# Reading a Nanobody Interface, One Swap at a Time

How does a small antibody domain grip a surface that is greasy in one patch, aromatic in the next, and lined with amides and charges around them? Oily side chains suit the first patch, but the polar groups nearby lose their water when they are covered and need partners in return.

The target is the KH-like domain of GTPase Der from Ureaplasma urealyticum, and the binder is a nanobody. Every structure and every outcome here is computed, not measured: a structure prediction model scores the interface, and each effect on binding is a call based on that score. Whether any of these designs really binds is unknown.

Target sequence: RKVATSLLNDVVIKANAFQEPPPFKGGRISISYVVQVQSQIPTFVLKCNNPKFLHFSYARYIENEIRKAFGFDSVPITLYWQDKN

Starting nanobody: EVQLVESGGGTVQPGGSLRLSCEVSGTFFRIDLMGWDRQAPGKQRELVATILSDGGTYYADSVKGRFAISRDKDKNTVYLEMNNLKPEDTAVYYCDVKDKTGPNSPSENSWGQGTQVTVSS

In silico complex, binder last:
Amino acid sequence: RKVATSLLNDVVIKANAFQEPPPFKGGRISISYVVQVQSQIPTFVLKCNNPKFLHFSYARYIENEIRKAFGFDSVPITLYWQDKN
Amino acid sequence: EVQLVESGGGTVQPGGSLRLSCEVSGTFFRIDLMGWDRQAPGKQRELVATILSDGGTYYADSVKGRFAISRDKDKNTVYLEMNNLKPEDTAVYYCDVKDKTGPNSPSENSWGQGTQVTVSS
């Protein structure tokens, strides 16, 4: 099922504003935008600066915010964190 | 370690077509995501198209209906068919892959050297 890209980005921007990424391995991840790939399982690609600084707990937080916003609580979804550069 | 070789770029006139290829080799577990980004001079790199192992696709709005991404299931090769090319498509095109080794894994630095596409009259 596809969600509107503008709503998807609003959800992620609000989630990031509410809880900023913690420092990890000497740096902080910075999320630029998110897109949805058309797939059997809801699949999202998060473009970000410095994904090597992504703490797993923050990745889970963003995943849960997407689940809550779009009603994916009971279904598998997949997130890919991809370096913008 | 993953190794990427992009090819198929060149110079074409507006309205022309090109087919980019990216061959993936080296050591990897399972490549779940393949795609193409591009970077025009003085601009930020942007995501152009993505394809998943199950055939799911994404296209940037600027290329929908003109570009088609595909992958060869027997080889680790991804293609970008680019049709009705416009001057705005001028950029270096980079192939990217994600080797999924765990949930929410960070992307490895998997970019190749890129292939230049120039659309000019």

Residues are numbered sequentially along each chain, not by an antibody scheme. On the target, V35, V37 and V45 form the greasy patch, Y80 and W81 supply aromatic surface, and Q38, Q82, K47 and D83 bring polarity and charge. In the starting model, the binder's L33 and L52 rest on this surface, its D54 hydrogen-bonds to the target's S39, and its D37 forms a salt bridge with the target's K47. This design is the first baseline, and each trial is compared with the best design so far.

## Trial 1: G to S at position 56

This swap puts a serine in place of a glycine in CDR2, and predicted binding is sharply reduced. The baseline stays. G56 only grazes the target's V37, Q38 and S39, so no strong contact is given up. With S56, the model no longer settles on a trustworthy arrangement, so new contacts can't be read. One inference is that there is little room here for any side chain.

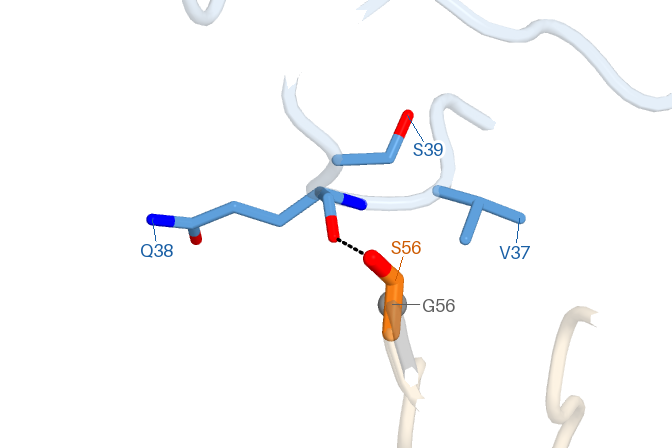
G to S at position 56, with the old side chain in gray, the new one in orange, and the target's V37, Q38 and S39 in blue. Dashes in these pictures mark polar contacts in a single prediction; the discussion ignores those that don't recur across predictions.

## Trial 2: D to N at position 32, T to N at position 57

Together, the CDR1 swap at position 32 and the CDR2 swap at position 57 leave predicted binding unchanged, so the baseline stays. N32 rests against the target's Y80 just as D32 does. At position 57, the hydrogen bond to the target's Q38 runs backbone to backbone, and it survives the change of side chain. With the listed contacts intact, a level result is unsurprising.

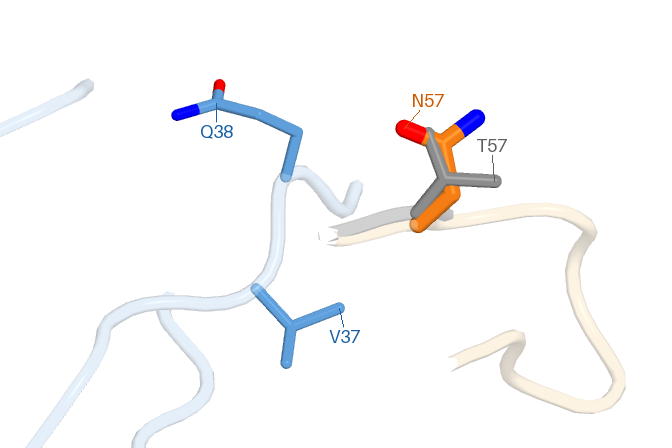
T to N at position 57, near the target's V37 and Q38.

## Trial 3: D to Q at position 54, Y to F at position 58

These two CDR2 swaps, made together, are predicted to be badly damaging, and the baseline stays. Before the change, D54 hydrogen-bonds to the target's S39 while Y58 lies against V35 and V37. Afterward, the modelled complex has no reliable arrangement. Q54 is longer and uncharged, and F58 lacks tyrosine's hydroxyl; either change could matter, and this trial can't separate them.

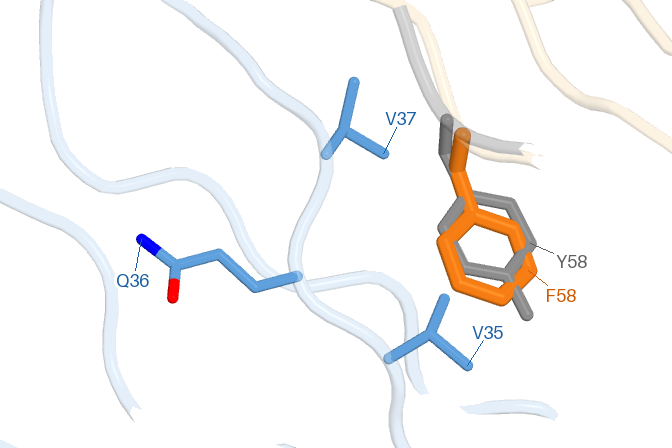
Y to F at position 58, near the target's V35, Q36 and V37.

## Trial 4: T to G at position 50

Removing the side chain at position 50, in CDR2, makes the modelled interaction far weaker, and the baseline stays. T50 only brushes the target's V37, so the lost contact is too small to explain the drop. The variant's pose is also too uncertain to interpret. Glycine makes a backbone more flexible, so the loop may hold its shape less well, but that is an inference.

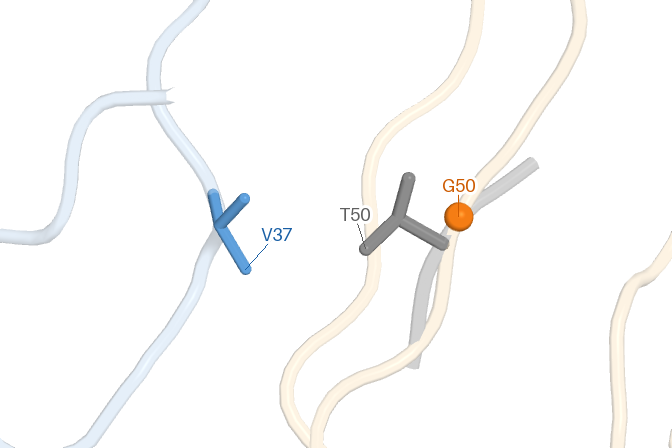
T to G at position 50, near the target's V37.

## Trial 5: N to D at position 109

In CDR3, this swap adds a negative charge, and the variant ranks better. It becomes the new baseline. N109 has no steady contact with the target. D109 lies against Q82 and D83, and its side chain hydrogen-bonds to the backbone of D83. It also sits close to the like charge of D83, which should count against it; presumably the new contacts outweigh that repulsion.

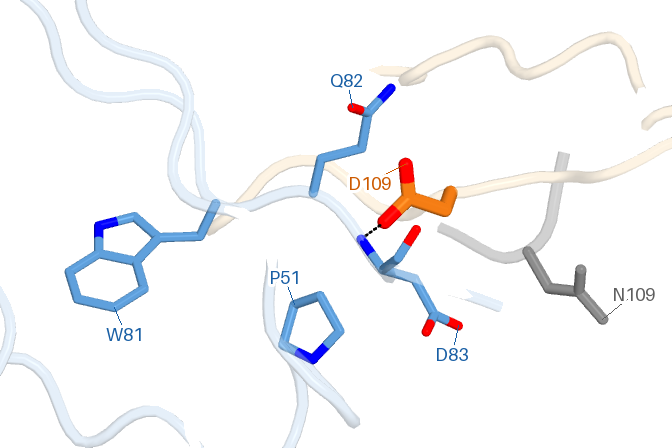
N to D at position 109, near the target's P51, W81, Q82 and D83.

## Trial 6: T to I at position 57

Exchanging threonine for isoleucine in CDR2 improves predicted binding, and I57 joins the baseline. The contacts don't clearly explain why: the backbone pairing with the target's Q38 is no longer registered, and I57 makes only light contact with V37 and Q38. A greasier side chain beside V37 may help, which would also fit the neutral result when asparagine was tried here.

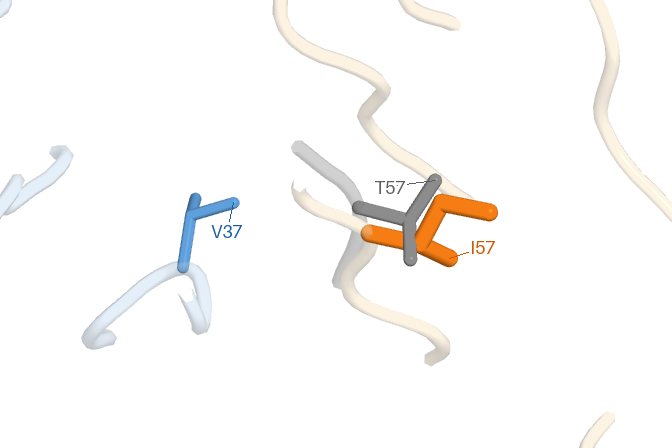
T to I at position 57, near the target's V37.

## Trial 7: S to Y at position 107

A large aromatic replaces a small serine in CDR3, and the variant ranks far worse. The baseline stays. S107 merely skims the target's P51, whereas Y107 lies against Y80. That looks like a gain, but the binder's D32 loses its hydrogen bond to the same tyrosine. The bulk of Y107 probably disturbs the arrangement around Y80.

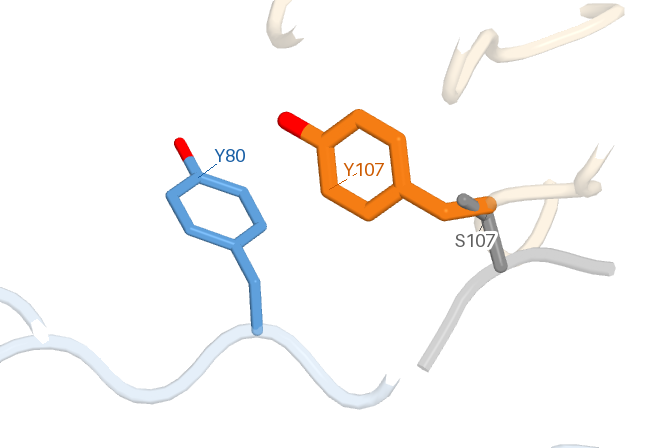
S to Y at position 107, near the target's Y80.

## Trial 8: G to Y at position 56, D to E at position 96

This pair joins a bulky CDR2 side chain to a slightly longer acid in CDR3, and it is predicted to be severely damaging. The baseline stays. G56 has only slight contact with the target's V37, Q38 and S39, while D96 hydrogen-bonds to Q82. The variant gives no dependable pose. Crowding by Y56 is plausible, but the effect of E96 can't be told apart from it.

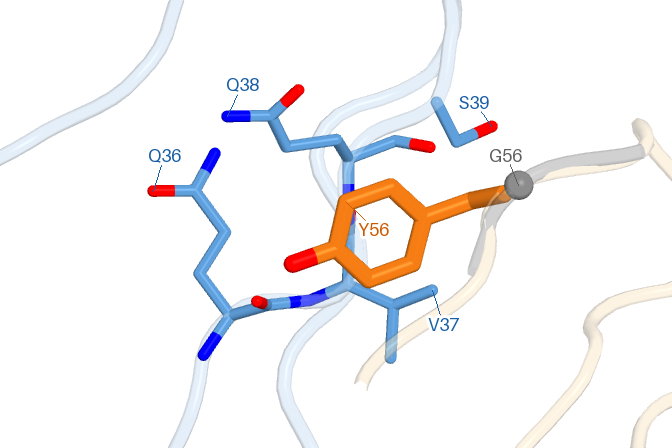
G to Y at position 56, laid onto the earlier design's pose near the target's Q36, V37, Q38 and S39.

## Trial 9: N to G at position 104, D to H at position 109

With both CDR3 swaps in place, predicted binding falls steeply, and the baseline stays. H109 only grazes the target's D83, so the hydrogen bond that D109 makes to the backbone there is gone. G104 trades light contact with F56 and E63 for equally light contact with L54, A59, L79 and W81. The binder's W111 gains a hydrogen bond to the backbone of N85, which evidently doesn't compensate. Losing D109's contacts is a likely cause, though N104G may contribute.

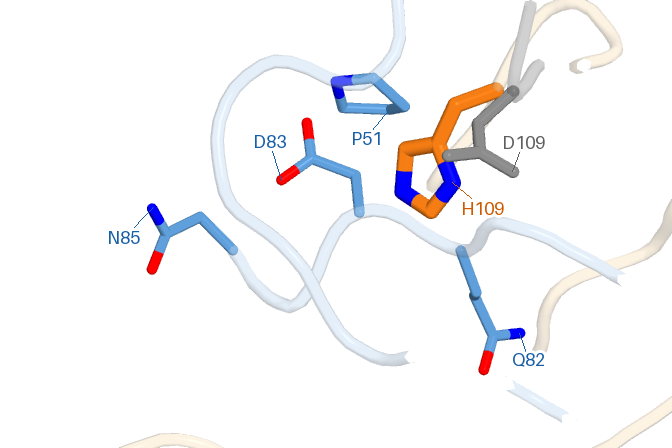
D to H at position 109, near the target's P51, Q82, D83 and N85.

## Trial 10: G to T at position 56

Here threonine replaces the CDR2 glycine, and the modelled interaction becomes much weaker. The baseline keeps G56. As with serine alone, the model finds no arrangement it can trust, although the glycine has only faint contact with the target's V37, Q38 and S39. Lack of space for a side chain remains a reasonable inference.

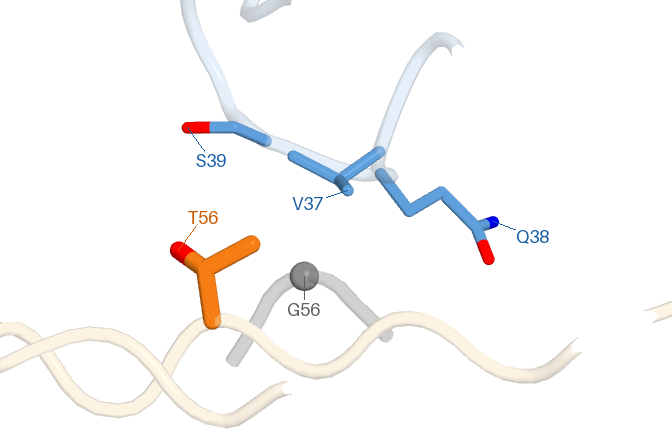
G to T at position 56, near the target's V37, Q38 and S39.

## Trial 11: D to S at position 96, K to N at position 98

These CDR3 swaps remove two charges, one negative and one positive, and the pair is predicted to be advantageous. Both enter the new baseline. S96 keeps the hydrogen bond to the target's Q82. N98 keeps its contact with Y80 and its side-chain hydrogen bond to the backbone of W81, and adds one to Q82. Nearby, the binder's L33 now reaches V45 and its S107 meets Y80, while D109 loses its packing against D83. Short, neutral polar groups seem to suit this patch, but the credit can't be divided between the two.

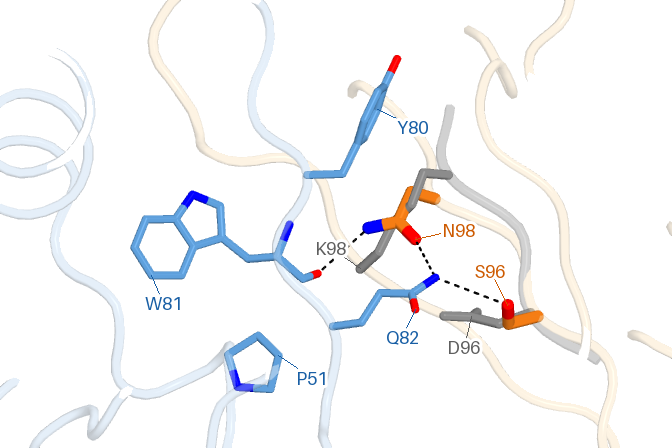
K to N at position 98 and D to S at position 96, near the target's P51, Y80, W81 and Q82.

## Trial 12: L to K at position 33, L to K at position 52

Two leucines, one in CDR1 and one in CDR2, become lysines, and predicted binding drops heavily. The baseline stays. L33 lies against the target's V45 and Y80, and L52 against V37 and T43. With the lysines, no believable pose emerges. Placing positive charge on a largely greasy surface is a probable cause, though the trial doesn't show which lysine does more harm.

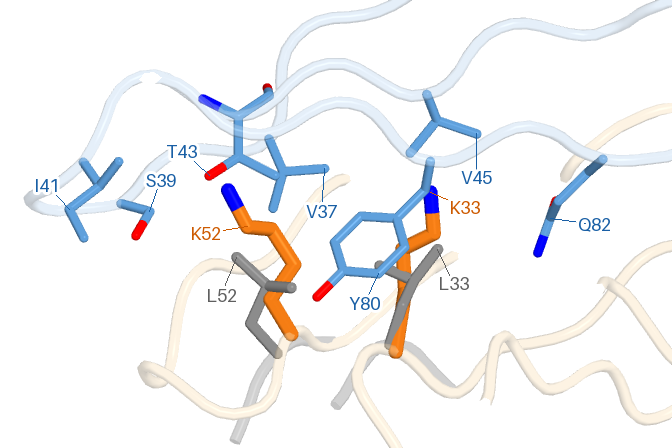
L to K at positions 33 and 52, laid onto the earlier design's pose near the target's V37, S39, I41, T43, V45, Y80 and Q82.

## Trial 13: G to S at position 56, N to F at position 98

Combining a CDR2 serine with a CDR3 phenylalanine ranks far worse, and the baseline stays. This time the contacts can be read. S56 hydrogen-bonds to the backbone of the target's Q38 and touches S39, while F98 covers Y80, W81 and Q82. However, F98 can't replace N98's side-chain hydrogen bonds, and the binder's D54 loses its bond to S39. More surface contact evidently doesn't make up for lost polar pairing, though the two swaps can't be separated.

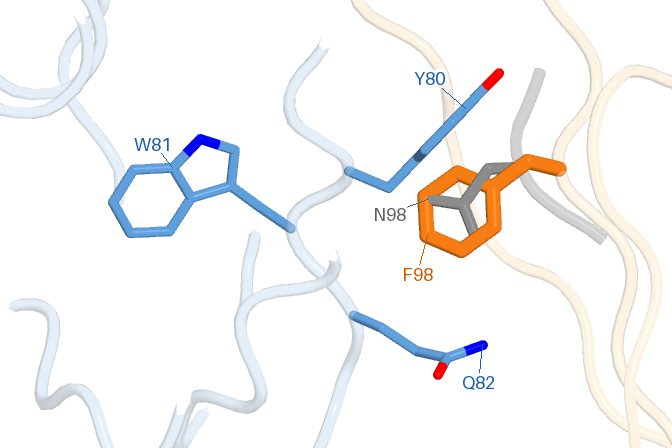
N to F at position 98, near the target's Y80, W81 and Q82.

## Trial 14: D to L at position 32

A greasy leucine takes the place of the CDR1 aspartate, and the swap is predicted to be highly damaging. D32 stays in the baseline. It both touches the target's Y80 and hydrogen-bonds to it; L32 keeps only the touch. The binder's L33, L47 and N98 also lose contacts with V45, V35 and Y80. Losing the polar partner for Y80 is the likeliest reason.

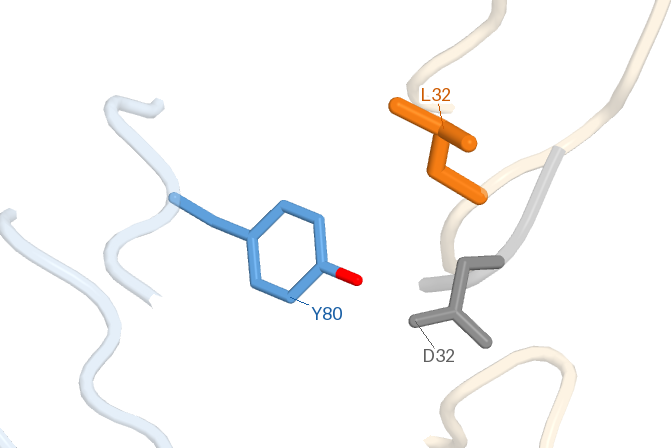
D to L at position 32, near the target's Y80.

## Trial 15: Y to F at position 58

Tested alone, this CDR2 swap is tolerated: predicted binding is unchanged, and the baseline stays. F58 lies against the target's V35 and V37 just as Y58 does. The aromatic ring appears to matter here more than the hydroxyl. This also shifts suspicion for the collapse in trial 3 toward Q54, although that trial used an earlier baseline.

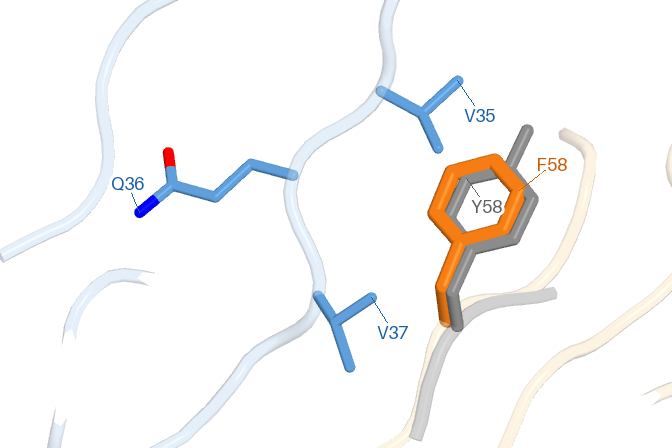
Y to F at position 58, near the target's V35, Q36 and V37.

## Trial 16: N to G at position 98

Stripping the side chain from position 98 in CDR3 reduces predicted binding, and the baseline keeps N98. The asparagine's contact with the target's Y80 and its hydrogen bonds to Q82 and the backbone of W81 all vanish. The binder's K100 and T101 pick up contacts with T78 and W81, but these don't restore the loss. Glycine simply has no polar side chain to offer.

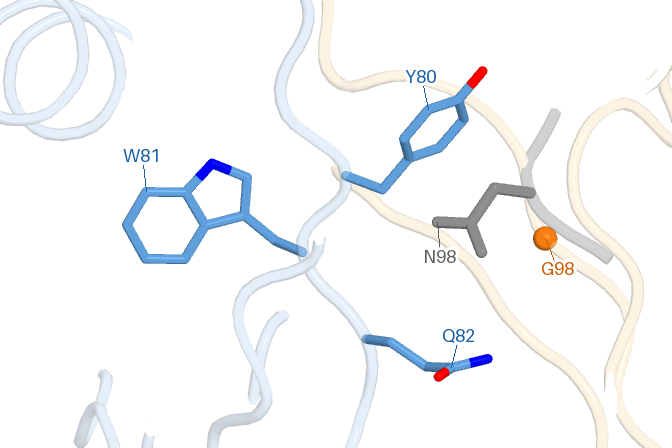
N to G at position 98, near the target's Y80, W81 and Q82.

## Trial 17: L to V at position 33, S to Q at position 96

This pair trims a greasy CDR1 side chain and lengthens a polar one in CDR3, and it ranks level with the baseline, which stays. V33 still meets the target's Y80 but loses V45. Q96 keeps the hydrogen bond to Q82 and adds packing against it. Each swap preserves the general character of its position, which may be why the pair is tolerated.

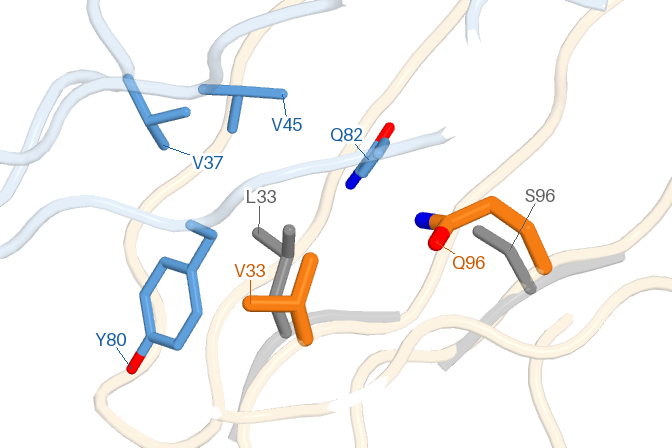
L to V at position 33 and S to Q at position 96, near the target's V37, V45, Y80 and Q82.

## The best design and what this target wants

The overall best is the baseline set in trial 11, which carries I57, S96, N98 and D109. It is predicted to bind far better than the starting nanobody, with moderate confidence in its modelled interface.

Final nanobody: EVQLVESGGGTVQPGGSLRLSCEVSGTFFRIDLMGWDRQAPGKQRELVATILSDGGIYYADSVKGRFAISRDKDKNTVYLEMNNLKPEDTAVYYCSVNDKTGPNSPSEDSWGQGTQVTVSS

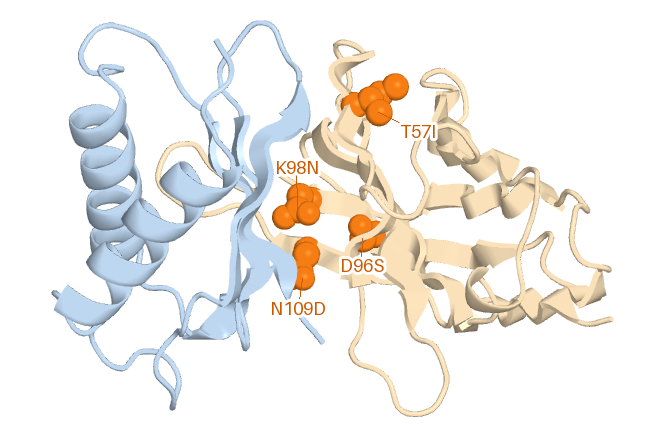
The whole final complex, with the target in pale blue, the binder in pale orange, and the side chains that differ from the start as orange spheres.

Against the target's greasy patch, the predictions favor uncharged, oily side chains at positions 33 and 52 and an aromatic ring at 58. Valine is tolerated at 33 alongside Q96, while lysines at 33 and 52 together are damaging. Isoleucine is the best choice tried at 57.

Around Y80, W81 and Q82, they favor compact polar groups. N98 outranks glycine, and phenylalanine fares badly there in combination with S56. At 96, serine and glutamine both keep the bond to Q82. Position 32 wants a polar side chain: asparagine is tolerated in an early pairing, but leucine is not. Position 107 is better small than filled with tyrosine. At 109, aspartate beats asparagine, and histidine does poorly when paired with G104.

Position 56 is best left as glycine, since every variant containing a replacement ranks far worse, though two of them carry a second swap. T50 is also worth keeping, despite its slight contact. D54 probably matters for its bond to S39, but its only test is shared with F58. D37 and R45, which meet the target's K47 and N85, were never varied, so their importance remains an open question.